Scientist: How does a small protein grip a surface that mixes exposed nonpolar side chains with charged ones? It has to cover the first kind without stranding the second away from water. Our target is a YbjN domain-containing protein from an unclassified Desulfosporosinus.

Target sequence: MTGGRIYQVQEILDHEGWNYERKDNDILLVASFRTKKWKMVISCEGERRVCCFSVFPWACSEDKLIGIWEALNELNLAQRIGCFMINTADRRVVYRCGIHILDEYTSYEYIKEVLLSSVALVNANWDKVYSVIYGAG

Starting minibinder, 90 residues: QVKFSLNFSFNGSSGSDEDIDSMSSRTLSSLIQFLLIMAGQFISISELKKLSDEEKKKKLRSALKKIFKDDEDISEETIDKLASATVDKV

Co-folded model of the target and the binder:
Amino acid sequence: MTGGRIYQVQEILDHEGWNYERKDNDILLVASFRTKKWKMVISCEGERRVCCFSVFPWACSEDKLIGIWEALNELNLAQRIGCFMINTADRRVVYRCGIHILDEYTSYEYIKEVLLSSVALVNANWDKVYSVIYGAG
Amino acid sequence: QVKFSLNFSFNGSSGSDEDIDSMSSRTLSSLIQFLLIMAGQFISISELKKLSDEEKKKKLRSALKKIFKDDEDISEETIDKLASATVDKV
């Protein structure tokens, strides 16, 4: 049974008043901060892993992929957790950040922390990712 | 008027929460947690914990000014209120 943690995530989102849609084992939501909006996907694996994917709203052209991989490597060298990657199916940059839940006493705050940290990290790197997508020439 | 939105929704038409004086305790707590995470991009939270409340507030006020630097609607009074509330959570 891999659904127990995902139900806790739903309870947290409901308690915080944050809207979402559950689709199979994924939770889909739209994150926003000021003028920035993007999709987030929360996924759980087993009882201990919660992962948050943040999808940037721009697709690169196919001829820029190598330059983008190089630029994303530079961004990733600075990351202590999580990573920037590009989904080759839709050519959008995704930021992935995950945690392991080791202690049920603190699990609520850890899950909330990964969500808010993902919003903060996407915000901090928004312009860099935009420049990677449109300025890698 | 302060405009701020931390909105996790799907296909919703949710508005922004813009008045910190009218925020529920839960909403304010989440905002403060988020602002502390954002401030951690500019300052070391572990070093901040070692400081007096007065020095914490000074550093947090500076970080909040950087966070909101392009927001012409946020007042110094609002930044001061947020800094004070954030000190309580450090």

Colleague: All the structures and outcomes here are predictions; none comes from a measurement. Initially, the binder's second helix lays Phe34, Ile37 and Met38 against a target patch around Phe33, Leu116 and Ala120. Each step changes the binder and is compared with the baseline, the best design so far.

Scientist: The first step is V2N+F8L, in loop residues with no lasting hold on the target. Is it worth pursuing for binding?

Colleague: Yes, it is predicted to bind better and becomes the baseline. Asn2 makes no stable contact, but Leu8 rests against the target's Trp18, Leu29 and Ala31 and forms a backbone hydrogen bond with its Asn19. Leucine may fit that nonpolar spot more easily than a ring, though neither change is tested alone.

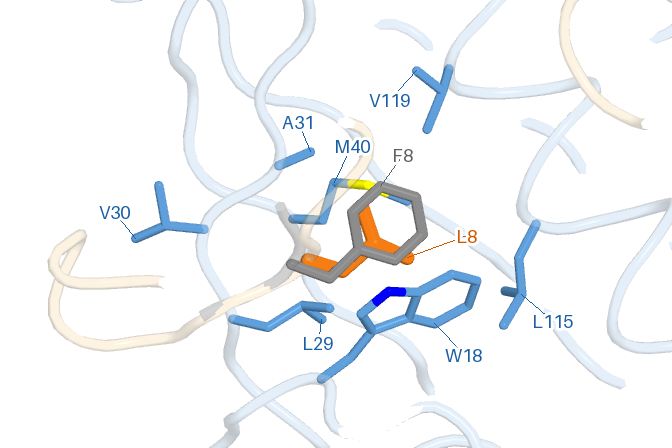
F8L beside target Trp18, Leu29 and Ala31, with the old side chain gray, the new one orange and target residues blue. These views use one predicted model apiece and draw its polar contacts as dashes; a bond that most other predictions lack is treated as absent in the text.

Scientist: L8V+F10H alters that leucine and Phe10, which bonds to the target's Asn19 backbone and touches its Tyr20, Glu21 and Leu28. Could this weaken the interaction?

Colleague: Yes, it likely does. Val8 only grazes target Ser32 and Leu116, and His10 has no settled partner. The segment seems to slip, perhaps because valine lacks leucine's reach.

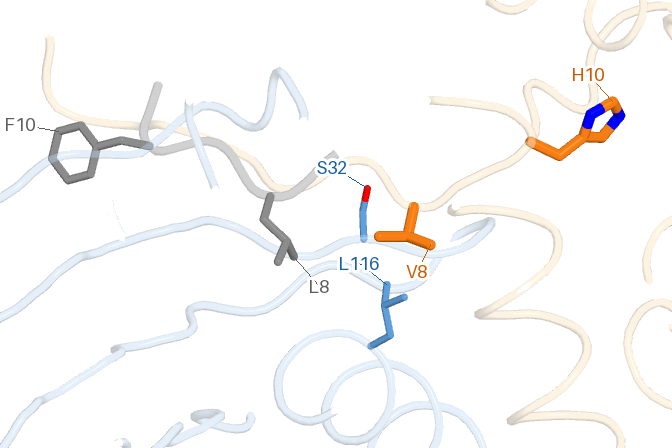
L8V+F10H near target Ser32 and Leu116, with the old binder overlaid on the new pose.

Scientist: F10L+I45Y replaces Phe10 again, plus Ile45, which has no regular target contact. Is that an improvement?

Colleague: No, predicted binding is about the same, so the baseline stays. Neither new residue engages the target, suggesting that Phe10's contacts are dispensable.

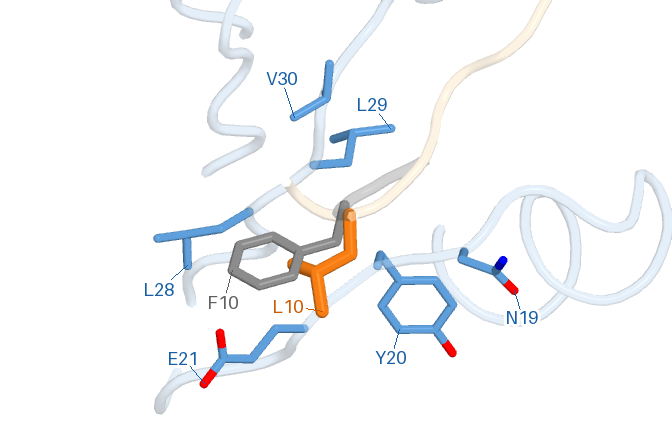
F10L near target Asn19, Tyr20, Glu21 and Leu28.

Scientist: In the second helix, Leu31 brushes the target's Phe33, while the binder's Gln33 hydrogen-bonds to target Lys112 and Glu113 and touches Leu116. What should we expect from L31E+Q33N?

Colleague: Probably greatly diminished binding. The complex has no reliable predicted arrangement, so I can't describe new contacts. Asparagine may be too short, or glutamate may disturb the helix's packing.

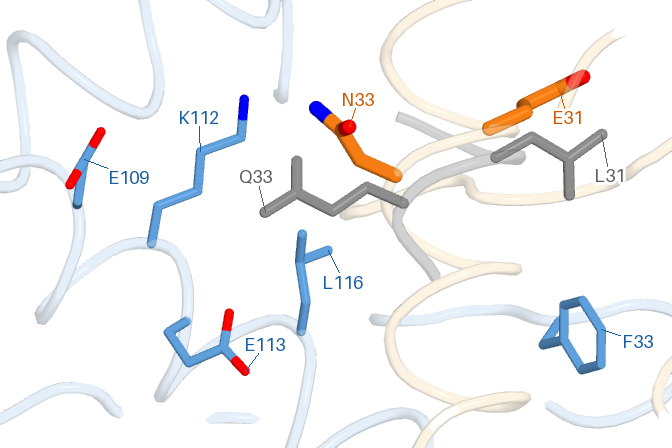
L31E+Q33N with target Phe33, Lys112, Glu113 and Leu116.

Scientist: Ile37 lies against the target's Glu113, Leu116 and Ser117, and loop residue Asp71 forms a salt bridge with its Arg34. Does I37H+D71Q help, hurt or do neither?

Colleague: It hurts, by prediction. His37 keeps those neighbors and hydrogen-bonds to Glu113, but Gln71 merely touches Arg34, and the binder's Gln33 loses its bond to Lys112. The new bond may not repay those losses.

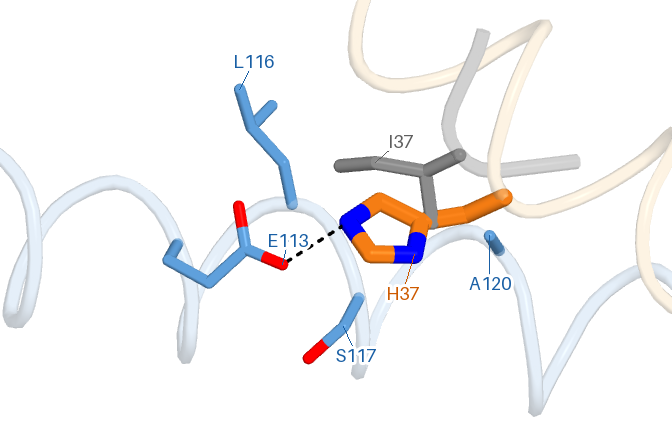
I37H beside target Glu113, Leu116 and Ser117.

Scientist: M38A shortens a helix residue that rests on the target's Ala120. Is it worth pursuing?

Colleague: Yes, modelled binding improves, and this becomes the baseline. Ala38 hardly reaches Ala120, and the binder's Gln33 loses its bond to Glu113, but the backbone of its Ile67 gains one to target Asn123. Removing bulk may let the fourth helix settle closer.

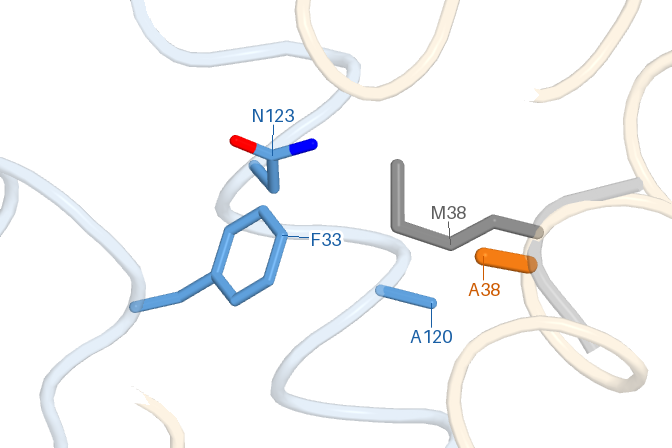
M38A near target Phe33, Ala120 and Asn123.

Scientist: Gln33 now bonds to target Lys112 and lies against it and Leu116. Could Q33W weaken binding?

Colleague: Yes, that is the prediction. Trp33 touches target Glu109, Lys112 and Leu116, but the Lys112 bond goes, as does the binder's Ile67 bond to Asn123. Tryptophan lacks glutamine's oxygen for accepting a hydrogen bond from lysine, which may explain the cost.

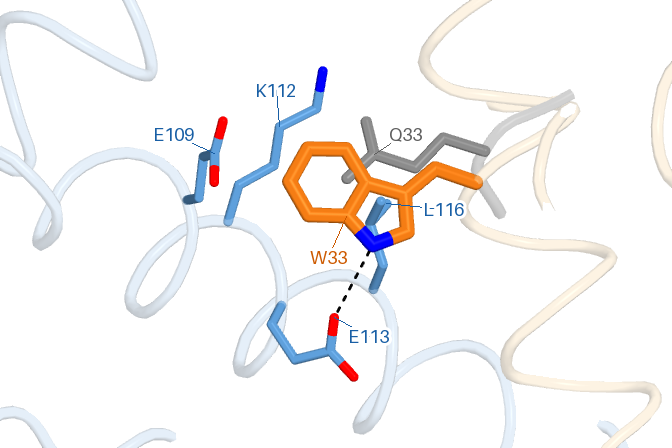
Q33W among target Glu109, Lys112, Glu113 and Leu116.

Scientist: Q1N+Q33W pairs that replacement with a change at the terminal Gln1, which has no fixed partner. Does it improve on the baseline?

Colleague: No, it is a predicted regression. Asn1 stays unengaged, Trp33 sits as before, and the same bonds disappear, pointing again to tryptophan.

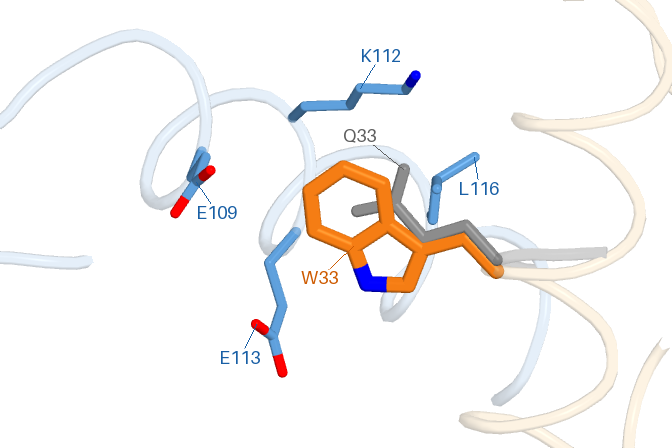
Q33W from Q1N+Q33W, near target Glu109, Lys112 and Leu116.

Scientist: Strand residue Asn7 hydrogen-bonds to target Ser32, and Phe34 nestles among the target's Phe33, Leu116, Val119 and Ala120. What is expected of N7A+F34L?

Colleague: Probably diminished binding. Ala7 bonds to Ser32 through the backbone and Leu34 keeps the same neighbors, but the binder's Ile67 loses both target Phe33 and Asn123. Leucine may fill the hollow less completely, though the Asn7 change could contribute.

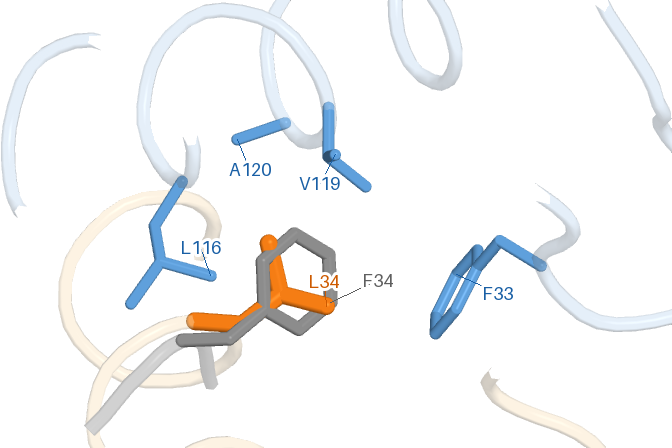
F34L among target Phe33, Leu116, Val119 and Ala120.

Scientist: Phe4, on the same strand, covers target Asn19, Tyr20 and Glu21 and pairs with the Val30 backbone. How would you rate F4N?

Colleague: Neutral in the predictions, and it isn't kept. Asn4 retains the Tyr20 contact and the Val30 pairing, so the backbone probably matters more here than the ring.

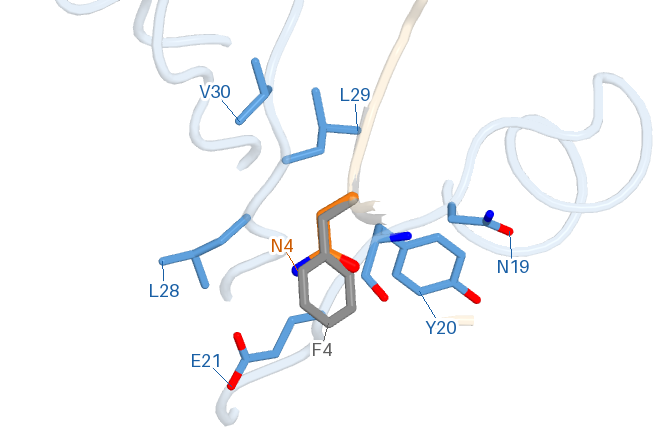
F4N near target Asn19, Tyr20, Glu21 and Val30.

Scientist: F34I+F68W changes Phe34 in its hollow and fourth-helix Phe68, which leans on the target's Phe33 and Arg34. Is this worth pursuing?

Colleague: No, it is expected to bind worse. Both replacements keep their neighbors, but the binder loses hydrogen bonds from Ser30 to target Glu16 and from Gln33 to Lys112. Reshaping the nonpolar center may pull the polar rim out of alignment.

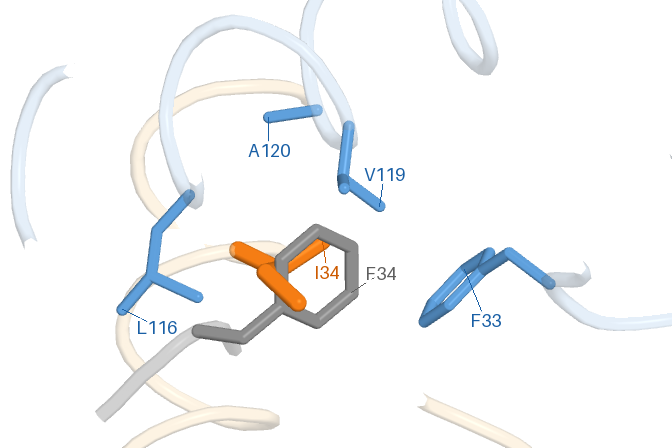
F34I beside target Phe33, Leu116, Val119 and Ala120.

Scientist: Leu6 touches target Trp18 and pairs with the Val30 and Ser32 backbone, while Gln33 holds Lys112. Could L6F+Q33K weaken the interaction?

Colleague: Yes, the predicted loss is large. Phe6 moves to the target's Phe33 and gives up the strand pairing. Lys33 gains a salt bridge with target Glu109 but has no bond to the like-charged Lys112. Either change could be responsible.

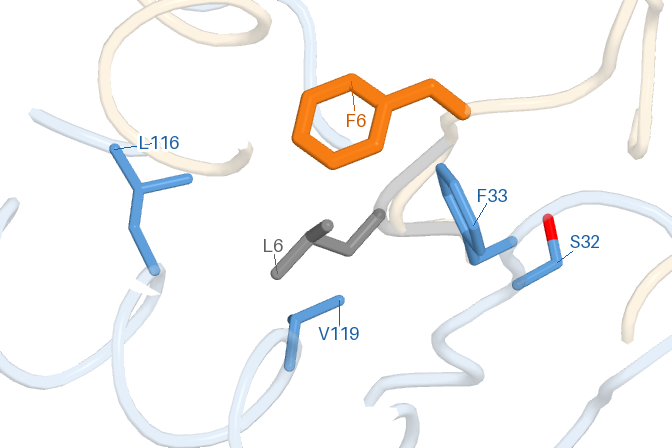
L6F near target Ser32, Phe33 and Leu116, with the old binder overlaid on the new pose.

Scientist: Ile67 touches the target's Phe33 and bonds through its backbone to Asn123. Is I67Q an improvement?

Colleague: No, it is a large predicted regression. Gln67 makes no lasting contact, and the binder's Phe34 loses target Leu116. Glutamine has the same backbone, so the nonpolar side chain is probably what holds this region in place.

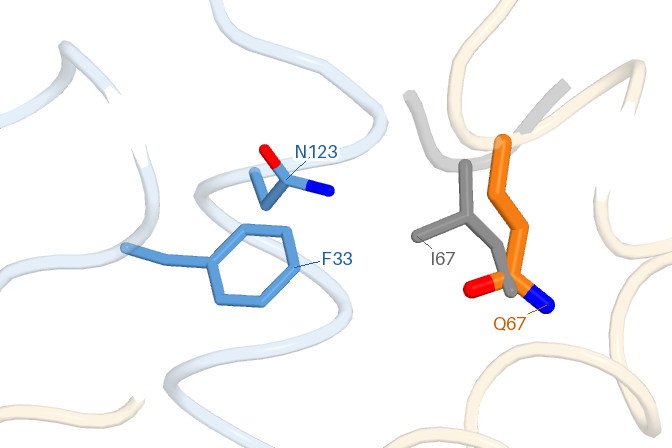
I67Q near target Phe33 and Asn123.

Scientist: L31K+F34M changes Leu31, currently without a regular target partner, and Phe34 in the hollow. What is the expected outcome?

Colleague: Probably much weaker binding. Lys31 finds no partner, Met34 keeps the ring's neighbors, and the binder's Gln33 switches from target Lys112 to Glu113. Those contacts hardly explain so large a drop. A charge at position 31 might disrupt the binder's own fold, but that isn't isolated.

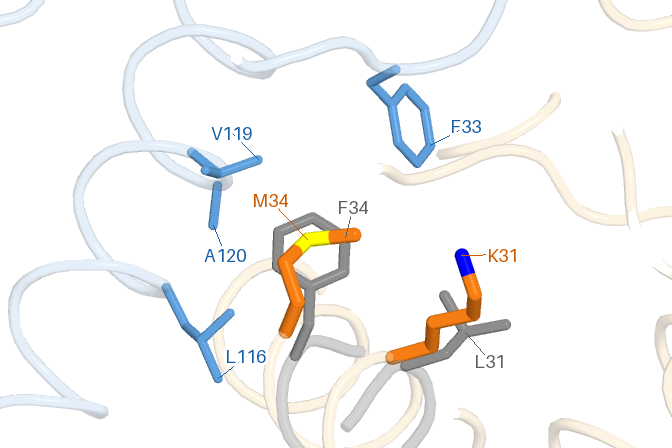
L31K+F34M with target Phe33, Leu116, Val119 and Ala120.

Scientist: Ser30, in the second helix, hydrogen-bonds to target Glu16 and Lys112, and loop residue Asp73 skims its Arg34. How do you rate S30T+D73E?

Colleague: It helps predicted binding and becomes the baseline. Thr30 keeps both bonds and now also fits against target Glu16, Trp18, Lys112 and Leu116, while Glu73 still only skims Arg34. Threonine's extra methyl group is the plausible source, although the changes come together.

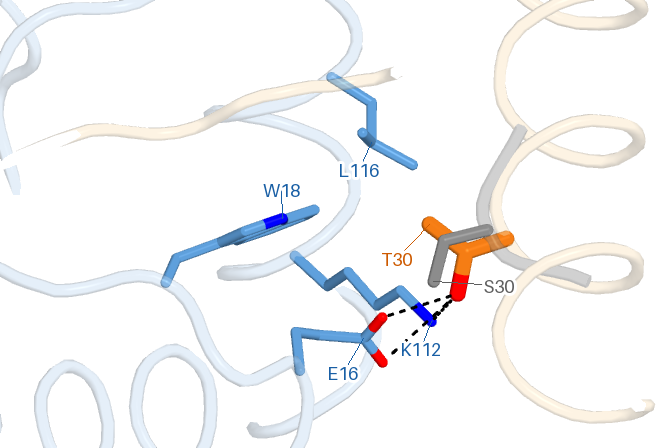
S30T among target Glu16, Trp18, Lys112 and Leu116.

Scientist: On this baseline, Gln33 still bonds to target Lys112, and Phe68 meets the target's Phe33 and Arg34. Is Q33W+F68L worth pursuing?

Colleague: No, computed binding is worse. Leu68 keeps its neighbors, and the binder's Asp70 gains a salt bridge with target Lys36. Trp33 spreads across target Glu109, Lys112, Glu113 and Leu116 without the hydrogen bond, consistent with its earlier cost.

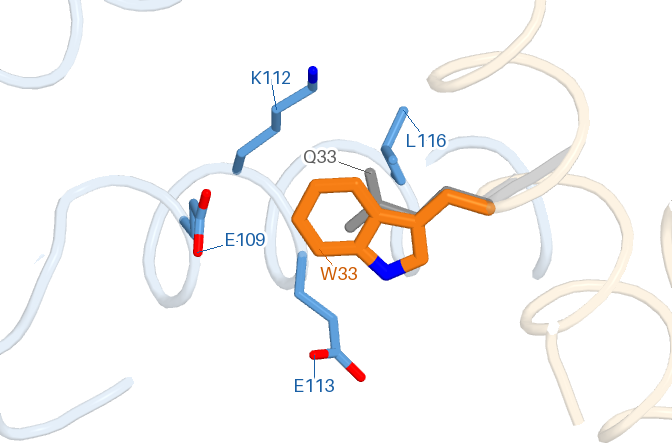
Q33W from Q33W+F68L, beside target Glu109, Lys112, Glu113 and Leu116.

Scientist: Leu6 now sits against target Trp18, Leu29 and Ala31, paired with Val30 and Ser32, while loop residue Gly12 just reaches Arg34. Could L6H+G12E weaken binding?

Colleague: Yes, sharply, according to the prediction. His6 only brushes target Asn19 and Val30, losing the pairing, and Glu12 has no stable contact. As with phenylalanine, a ring at position 6 may displace the strand, though neither is tested alone.

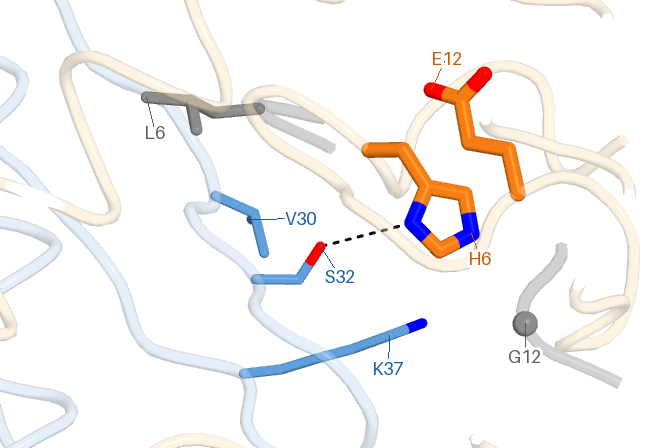
L6H+G12E near target Val30, Ser32 and Lys37, with the old binder overlaid on the new pose.

Scientist: Which design comes out best overall?

Colleague: The one carrying V2N+F8L+S30T+M38A+D73E. Its predicted binding is far better than the start's, with a confidently modelled interface.

Final sequence: QNKFSLNLSFNGSSGSDEDIDSMSSRTLSTLIQFLLIAAGQFISISELKKLSDEEKKKKLRSALKKIFKDDEEISEETIDKLASATVDKV

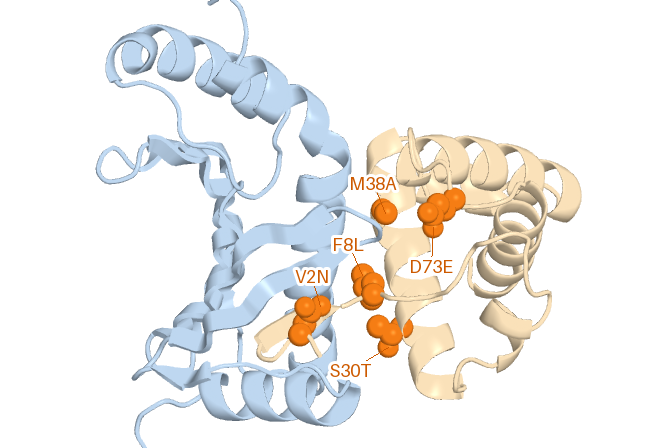
The final complex, with the target pale blue, the binder pale orange and side chains that differ from the start as orange spheres.

Scientist: So what does this target want from a binder?

Colleague: The predictions favor a strand paired with the target's Val30 and Ser32, with leucine at binder position 6 against target Trp18, Leu29 and Ala31. Positions 4 and 10 appear more forgiving. They also favor a nonpolar center of binder Phe34, Ile37, Ile67 and Phe68 over the target's Phe33 and Leu116 patch, with a small residue at 38. At the rim, binder Thr30 and Gln33 supply hydrogen bonds to target Lys112, Thr30 also reaches Glu16, and Asp71 pairs with target Arg34.

The clearest things to avoid, each isolated in the predictions, are glutamine at binder position 67 and tryptophan at 33. Rings at 6, charges at 31 and substitutes for Phe34 also accompany weaker predicted binding, but only alongside other changes.